The target was the Mut7-C RNase domain-containing protein from Marinitoga.

Target sequence: MNEFCFILDATLGKLAQKIRILGFNAMYFNNITYEELEIFISKNSNCIVLTRNRKFYEKLKEKYDILFIKSDLWRAQLRFVVKKLNLKLINLKIFSRCIICNSQLVKVKKENYKDIIPDHVYRTCDEYSYCEKCQKIYWHGTHVEHVLCDLREIFKE

Starting minibinder sequence: QENFKFTEEDKKDEKEFLKELKEELEEALDFARELKKKYGDDPKKFKEEVKEKFYELIVFLTLILLIGEGDPEYEKEFDKLIAKALKELYEIVQ

The two are predicted to dock like this:
């Protein structure tokens, strides 16, 4: 399967962060004009464009893969994208990309980063990723792993 | 991990979003119950038909909970939704 990449207009900054959490390349520029964005899209025409601007959507929909986002609630926006593209969330590499700078994260050992991990997280989470550019540590709790385990058990043969 | 602040408008929208997800979960459970009646003799086919519908929705809810470190009232409601759905699904699949 080809990995999705996304280009988002300035109204979708929160959504860009969440798409990066799912492990996708999400290109977002908080100070780009629509003219500049259109040029960027033409150079990255394999990416899916997400916009809340109807005029921009109507202009580009015949040329590019573009989705019109109606909601201003990021959870609804993300739900729409997941359903529209039939993304298989169980197979995603969650927290493989930095939500701030879009760089790929590196897996790290928690012992080397104890100073920047909250004590309660350190005790309960075993998997950590690090953005060297932003110097930020990322983790997800065991809750996700428990739910995935329950789902696999329910549907095992 | 980065958080965002909930506003009063965000709370109103989140309640409506939660309601829509509850309805979607209930529809999926009803779908599973109807398939059980229809294909109860073939557990493998039954499980395959139901699996994809539930994986997507439950994983999405779990991710929303993980990412959205927000209002504790909403986190509690999402936890209840996930737990209820998993329990009911387990009972249907057995």
């Amino acid at each position: 399967m080809n990995e999705f990449c996304f280009i988002l207009d300035a109204t979708l900054g929160k959504l860009a962060q969440k798409i990066r959490i799912l492990g996708f390349n999400a290109m977002y520029f908080n100070n780009i004009t629509y003219e500049e964005l259109e040029i960027f899209i033409s150079k990255n025409s394999n990416c899916i464009v997400l916009t809340r601007n109807r005029k921009f959507y109507e202009k580009l929909k015949e040329k590019y893969d573009i989705l019109f986002i109606k909601s201003d609630l990021w959870r609804a926006q993300l739900r729409f994208v997941v359903k529209k593209l039939n993304l298989k969330l169980i197979n995603l590499k969650i927290f493989s990309r930095c939500i701030i700078c879009n760089s790929q994260l590196v897996k790290v050992k928690k012992e080397n980063y104890k100073d920047i991990i909250p004590d309660h997280v350190y005790r309960t989470c075993d998997e950590y990723s690090y953005c060297e550019k932003c110097q930020k540590i990322y983790w997800h709790g065991t809750h996700v792993e428990h739910v995935l385990c329950d789902l696999r058990e329910i549907f095992k043969e | 991990q980065e958080n965002f602040k909930f506003t009063e408008e965000d709370k109103k929208d989140e309640k409506e979003f939660l309601k829509e997800l509850k309805e979607e979960l209930e529809e999926a459970l009803d779908f599973a119950r109807e398939l059980k009646k229809k294909y109860g003799d073939d557990p493998k086919k039954f499980k395959e038909e139901v699996k994809e519908k539930f994986y997507e929705l439950i994983v999405f809810l779990t991710l929303i909970l993980l990412i959205g470190e927000g209002d504790p009232e909403y986190e509690k409601e999402f936890d209840k939704l996930i737990a209820k759905a998993l329990k009911e699904l387990y009972e249907i699949v057995q």

Nothing was measured in a laboratory; every structure and outcome here was predicted by computation.

## Step 1

Judged against the starting design, E52K/I58L/I64A/I67V conferred diminished predicted binding. In the binder's second helix, E52 had formed a salt bridge with target K88, I58 had touched target L151, and I64 and I67 had both met target W74. The variant could not be placed reliably, but a lysine facing a lysine and two shortened hydrophobic side chains were plausible liabilities. The starting sequence remained the working design.

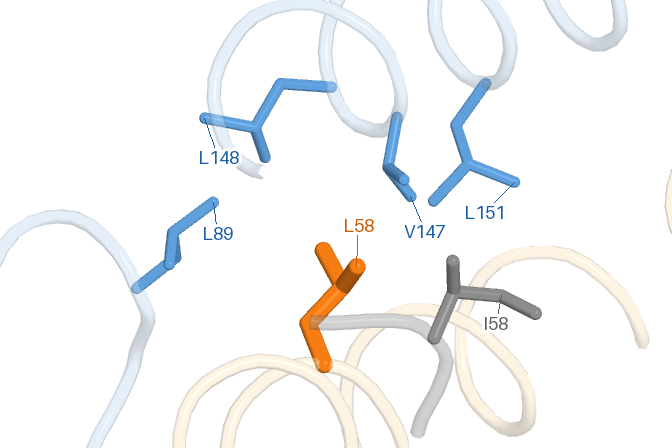
I58L near target L89, V147, L148 and L151, with the old side chain gray, the new one orange and target residues blue. Each close-up shows one of several predicted models, with close polar atoms joined by dashes; the description keeps to bonds found in a majority of the models.

## Step 2

Following E14Q/Y55K/Y90W, the binder was predicted to bind more weakly, and the set was dropped. Binder E14 had paired with target R75, Y90 had touched target I154, and Y55 had rested against target I90, L151 and F155. No dependable pose emerged, although a charged lysine would be expected to suit that last, nonpolar patch poorly.

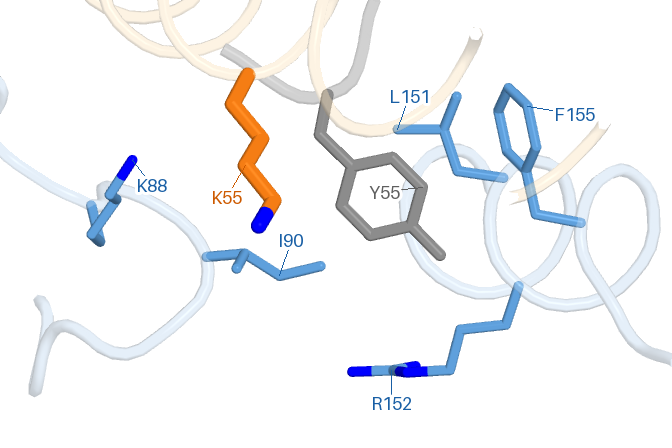
Y55K, overlaid on the earlier pose, near target I90, L151 and F155.

## Step 3

Against the working design, I58L/F60M/I67L likely won on predicted binding, and it was carried forward. The pose shifted: where binder F60 had met target L78, R79 and L89, the flexible M60 reached V82, K88 and L92. Binder L58 still touched target L151, while L67 kept its packing partners and added a backbone hydrogen bond to target K18. Reshaping these side chains while keeping them hydrophobic may have seated the second helix better, though none was tested alone.

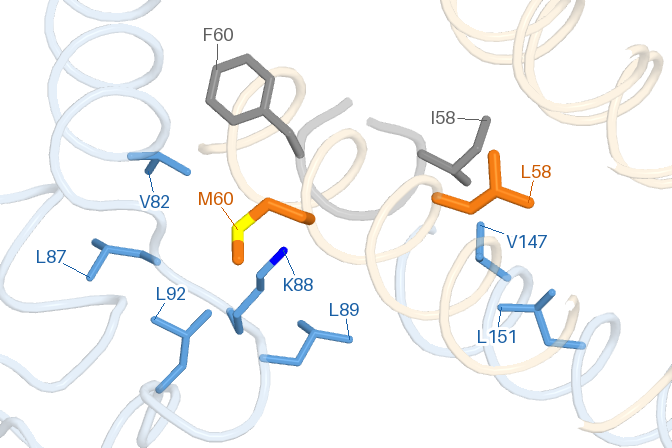
F60M and I58L near target V82, K88, L92 and L151.

## Step 4

K51E/L61Y/L65F/Y74F conferred improved predicted binding over the working design and was kept. Binder E51 touched target L151 as well as F155, and the larger Y61 lay against target R79, which leucine had only grazed. Binder F74 stayed on target R75, while position 65 lost its backbone hydrogen bond to that arginine. In the first helix, binder D13 gained a salt bridge to R75 as E14 lost one. The benefit may have been spread across these rearrangements.

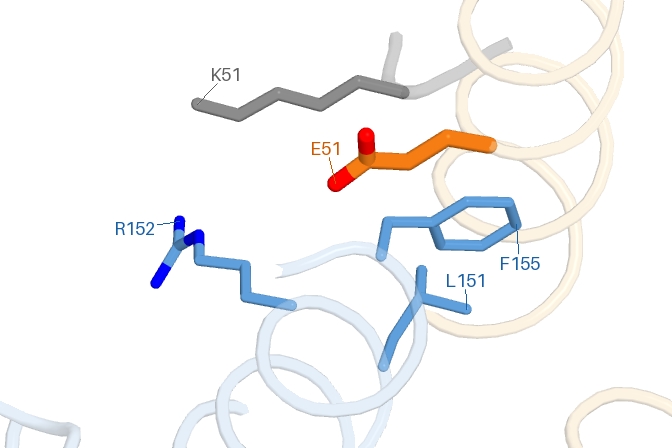
K51E near target L151, R152 and F155.

## Step 5

Following D13V/F65D/L89Y, modelled binding was far weaker, with no reliable pose, and the set was rejected. Valine could not reproduce the salt bridge from binder D13 to target R75, which offered one explanation. However, the set also put a charge at binder position 65 and enlarged binder L89, which had fitted against target I154 and F155.

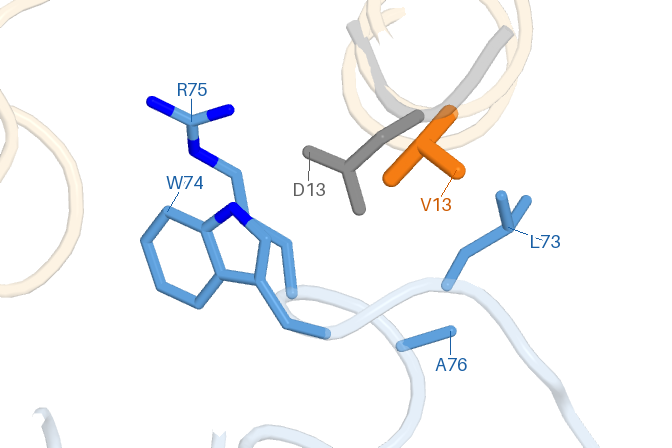
D13V, overlaid on the earlier pose, near target L73, W74 and R75.

## Step 6

Against the working design, E14L/K47Y/E69M lost heavily on predicted binding and was discarded. Binder K47 had leaned on target F155, whereas E14 and the loop residue E69 had only brushed target R75. Removing two negative charges near an arginine might have mattered, but these sparse contacts did not explain so large a loss, and the variant's placement was uncertain.

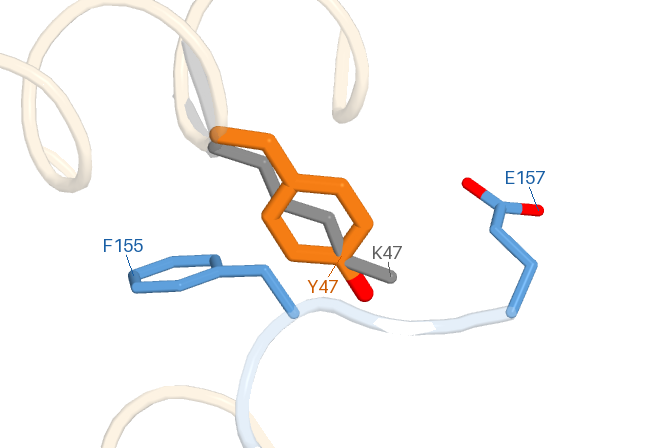
K47Y, overlaid on the earlier pose, near target F155 and E157.

## Step 7

Judged against the working design, E14L/L63M/E69Q conferred greatly diminished predicted binding and was not kept. Binder L63 had nestled among target L89, I94 and V144, where methionine may have fitted less well. The two glutamates removed in step 6 were also missing again. Without a trustworthy pose, neither explanation could be preferred.

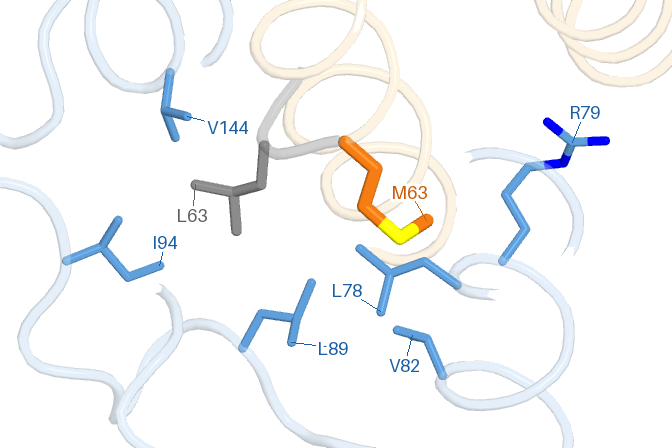
L63M, overlaid on the earlier pose, near target L89, I94 and V144.

## Step 8

Following F54V/L58M, the binder was expected to bind more weakly, so the working design stood. Binder M58 preserved the contacts with target V147 and L151, but the short V54 scarcely reached L151, against which phenylalanine had rested. Thinner coverage of this hydrophobic residue was a possible cause, although contacts also shifted elsewhere.

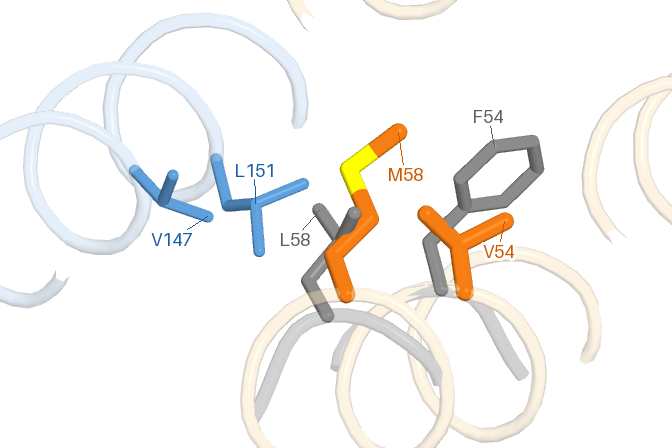
L58M and F54V near target V147 and L151.

## Step 9

F4Y/L66M/G70N likely won on predicted binding and became the working design. Binder L66 had touched target H143, whereas the longer M66 reached target F95, H140 and V144. Binder positions 4 and 70 made no consistent target contact before or after. The methionine's reach was therefore the most visible explanation, though indirect effects of the other substitutions remained possible.

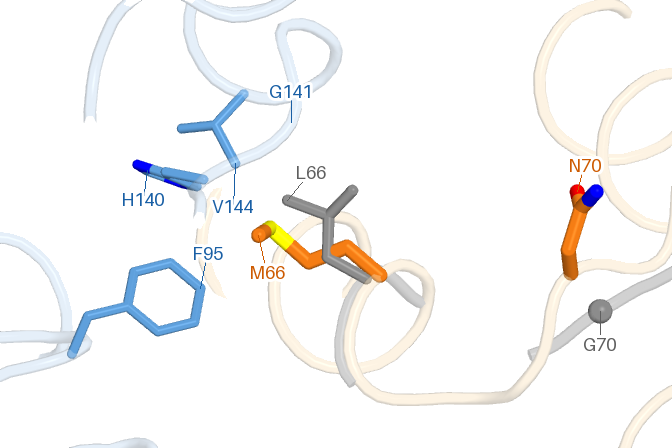
L66M and G70N near target F95, H140 and V144, with the old binder overlaid on the new pose.

## Step 10

Relative to the working design, E51L/L67M/G68A/Y90L conferred much poorer predicted binding and was rejected. Local contacts did little to explain this: binder L51 added target L151, M67 added target L78, L90 kept target I154, and A68 remained peripheral. Elsewhere, binder Y55 and L63 lost target I90 and L89, respectively. Extra contacts at substituted positions evidently did not ensure a better overall fit.

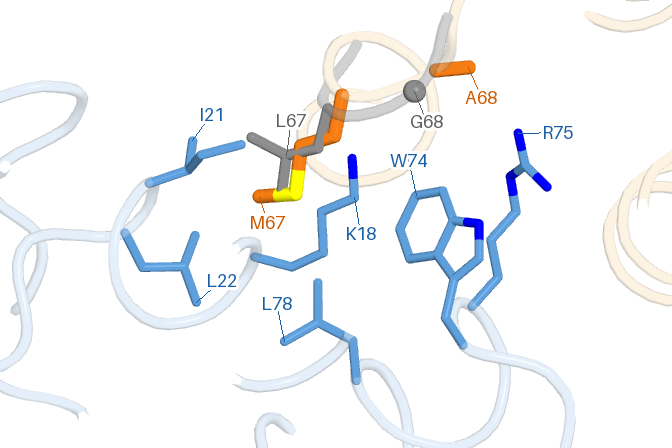
L67M and G68A near target K18, I21, L22, W74 and L78.

## Step 11

Following E24K/E51L, predicted binding was weaker, and the pair was dropped. In the first helix, binder E24 had formed salt bridges with target R79 and K83; lysine instead put a positive charge beside both. Binder L51 again added contact with target L151. Repulsion was the simplest inference, although E51L had now appeared in two losing sets and could have contributed.

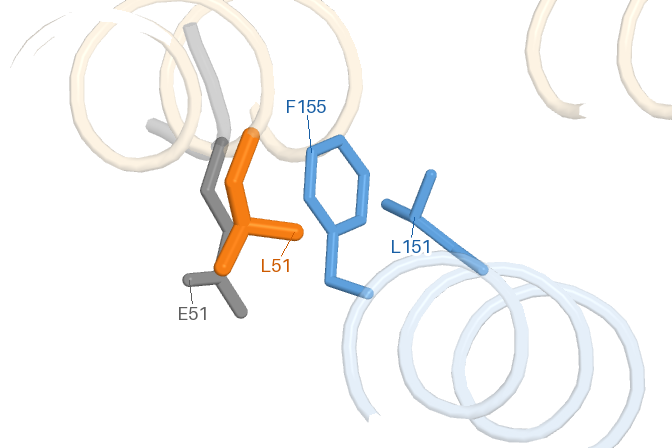
E51L near target L151 and F155.

## Step 12

Against the working design, D13E/M60I/M66L lost by a wide predicted margin and was discarded. Binder E13 kept the hydrogen bonds to the backbone of target W74 and R75, but lost the salt bridge despite its unchanged charge. Binder I60 no longer reached target L89, and L66 traded target F95, H140 and V144 for H143. Together, these conservative substitutions suggested that side-chain length and shape mattered as well as chemical class.

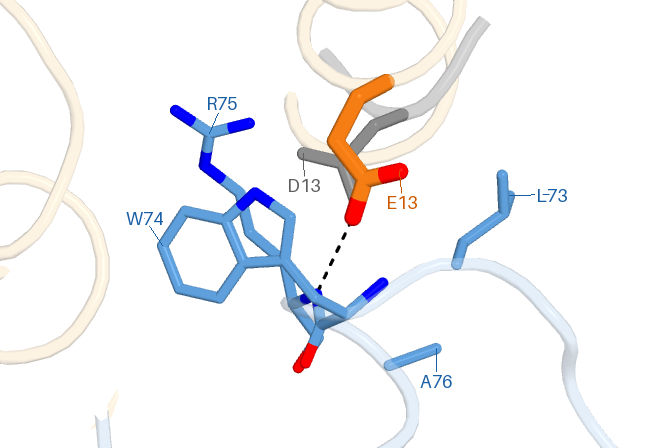
D13E near target L73, W74, R75 and A76.

## Step 13

E9W/F54I/F78I conferred sharply diminished predicted binding, leaving the working design unchanged. Replacing binder E9 removed a like charge near target D72, but introduced a bulky ring. The set also shrank binder F54, which had contacted target L151, and F78, which had skimmed target H143. Lost aromatic packing might have been responsible, but no convincing pose was available to check.

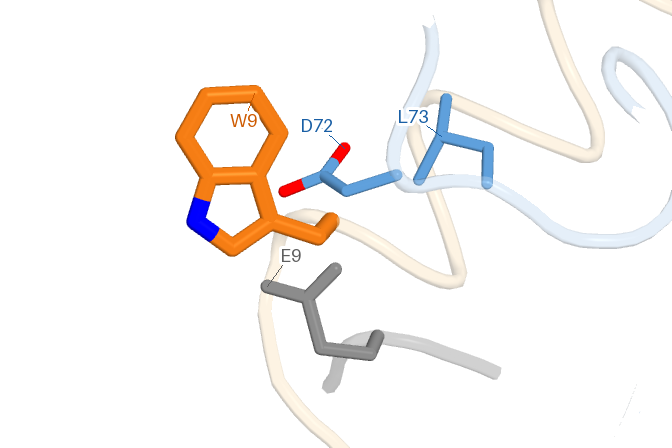
E9W near target D72 and L73.

## Step 14

Following K12M/L67W/D79L, the binder was predicted to bind far more weakly, and the set was abandoned. Binder L67 had sat among target K18, I21, L22 and W74, a site perhaps too tight for tryptophan. Leucine also could not supply the hydrogen bond from binder D79 to target H143, and binder K12 had touched target L73. The new pose was too uncertain to separate these effects.

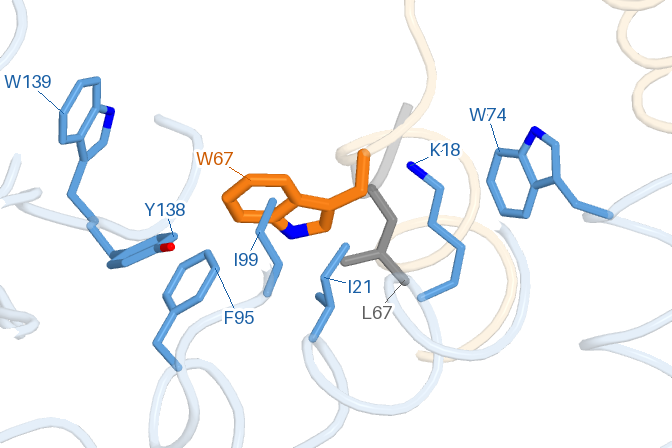
L67W near target K18, I21, W74 and F95.

## Step 15

Against the working design, D10E/V59S likely won on predicted binding, and both substitutions were retained. Binder D10 had paired with target K14; the longer E10 instead made a hydrogen bond to target W74 and a salt bridge to R75. Binder S59 kept target L89 and L148 but lost I90. The new polar contacts may have outweighed that loss, or the smaller serine may itself have eased the fit.

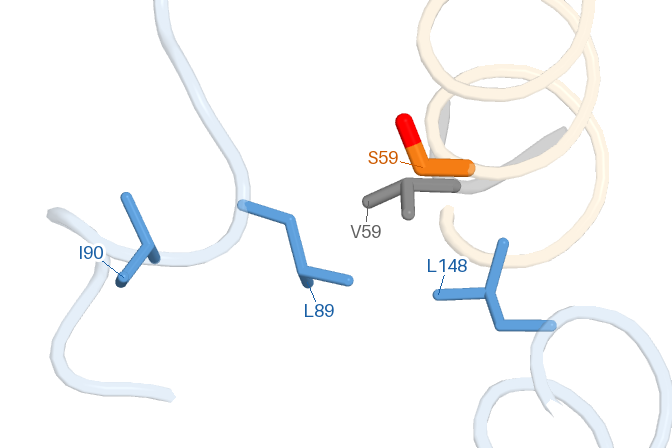
V59S near target L89, I90 and L148.

## Step 16

Judged against the working design, E10M/K47W/T62F conferred greatly diminished predicted binding and was rejected. Binder M10 made no stable contact, forfeiting the bonds to target W74 and R75. Binder W47 still met target F155, and F62 still met target H143, V144 and V147, but nearby binder residues 58, 59 and 65 lost contacts. Both the missing glutamate and crowding by phenylalanine were plausible causes.

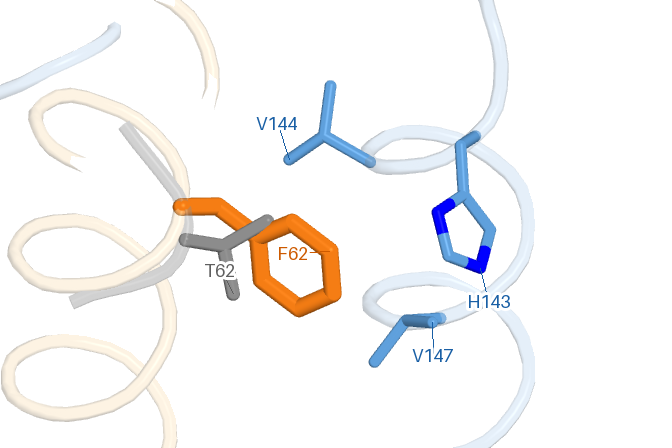
T62F near target H143, V144 and V147.

## The resulting design

The best design came from step 15 and combined the substitutions of steps 3, 4, 9 and 15. Its interface was modelled with confidence, and its predicted binding was far better than at the start.

Final sequence: QENYKFTEEEKKDEKEFLKELKEELEEALDFARELKKKYGDDPKKFKEEVEEKFYELLSMYTLIFMLGENDPEFEKEFDKLIAKALKELYEIVQ

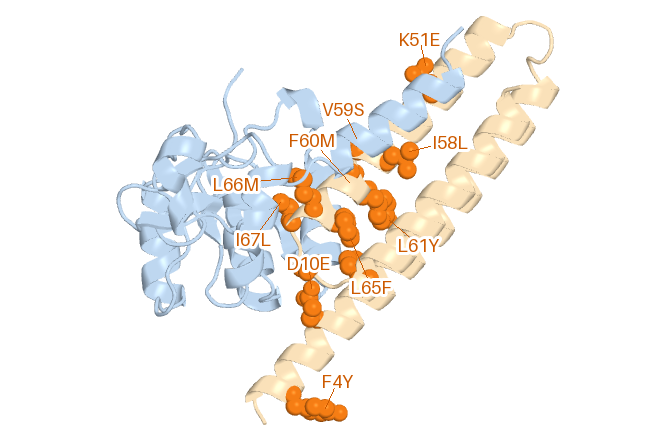
The final complex, with the target pale blue, the binder pale orange and side chains that differ from the start as orange spheres.

The predictions favored a largely hydrophobic second helix at the center of the interface. Binder F54 and L58 covered target L151, L63 met target L22, L89 and I94, and L67 lay between target I21 and W74. Flexible methionines suited binder positions 60 and 66, and small side chains suited 59 and 62. From the third helix, binder L86, L89, Y90 and V93 covered the nonpolar patch around target I154.

Around this core, the predictions favored acidic binder residues: E10 and D13 at target W74 and R75, E24 at target K83, and D79 at target H143. Because substitutions always came in groups, each preference remained an inference. Taken together, they argued against removing or reversing negative charges near target R75, R79 and K83, placing lysine at binder position 55, shrinking binder F54, or putting large aromatic rings at binder positions 62 and 67.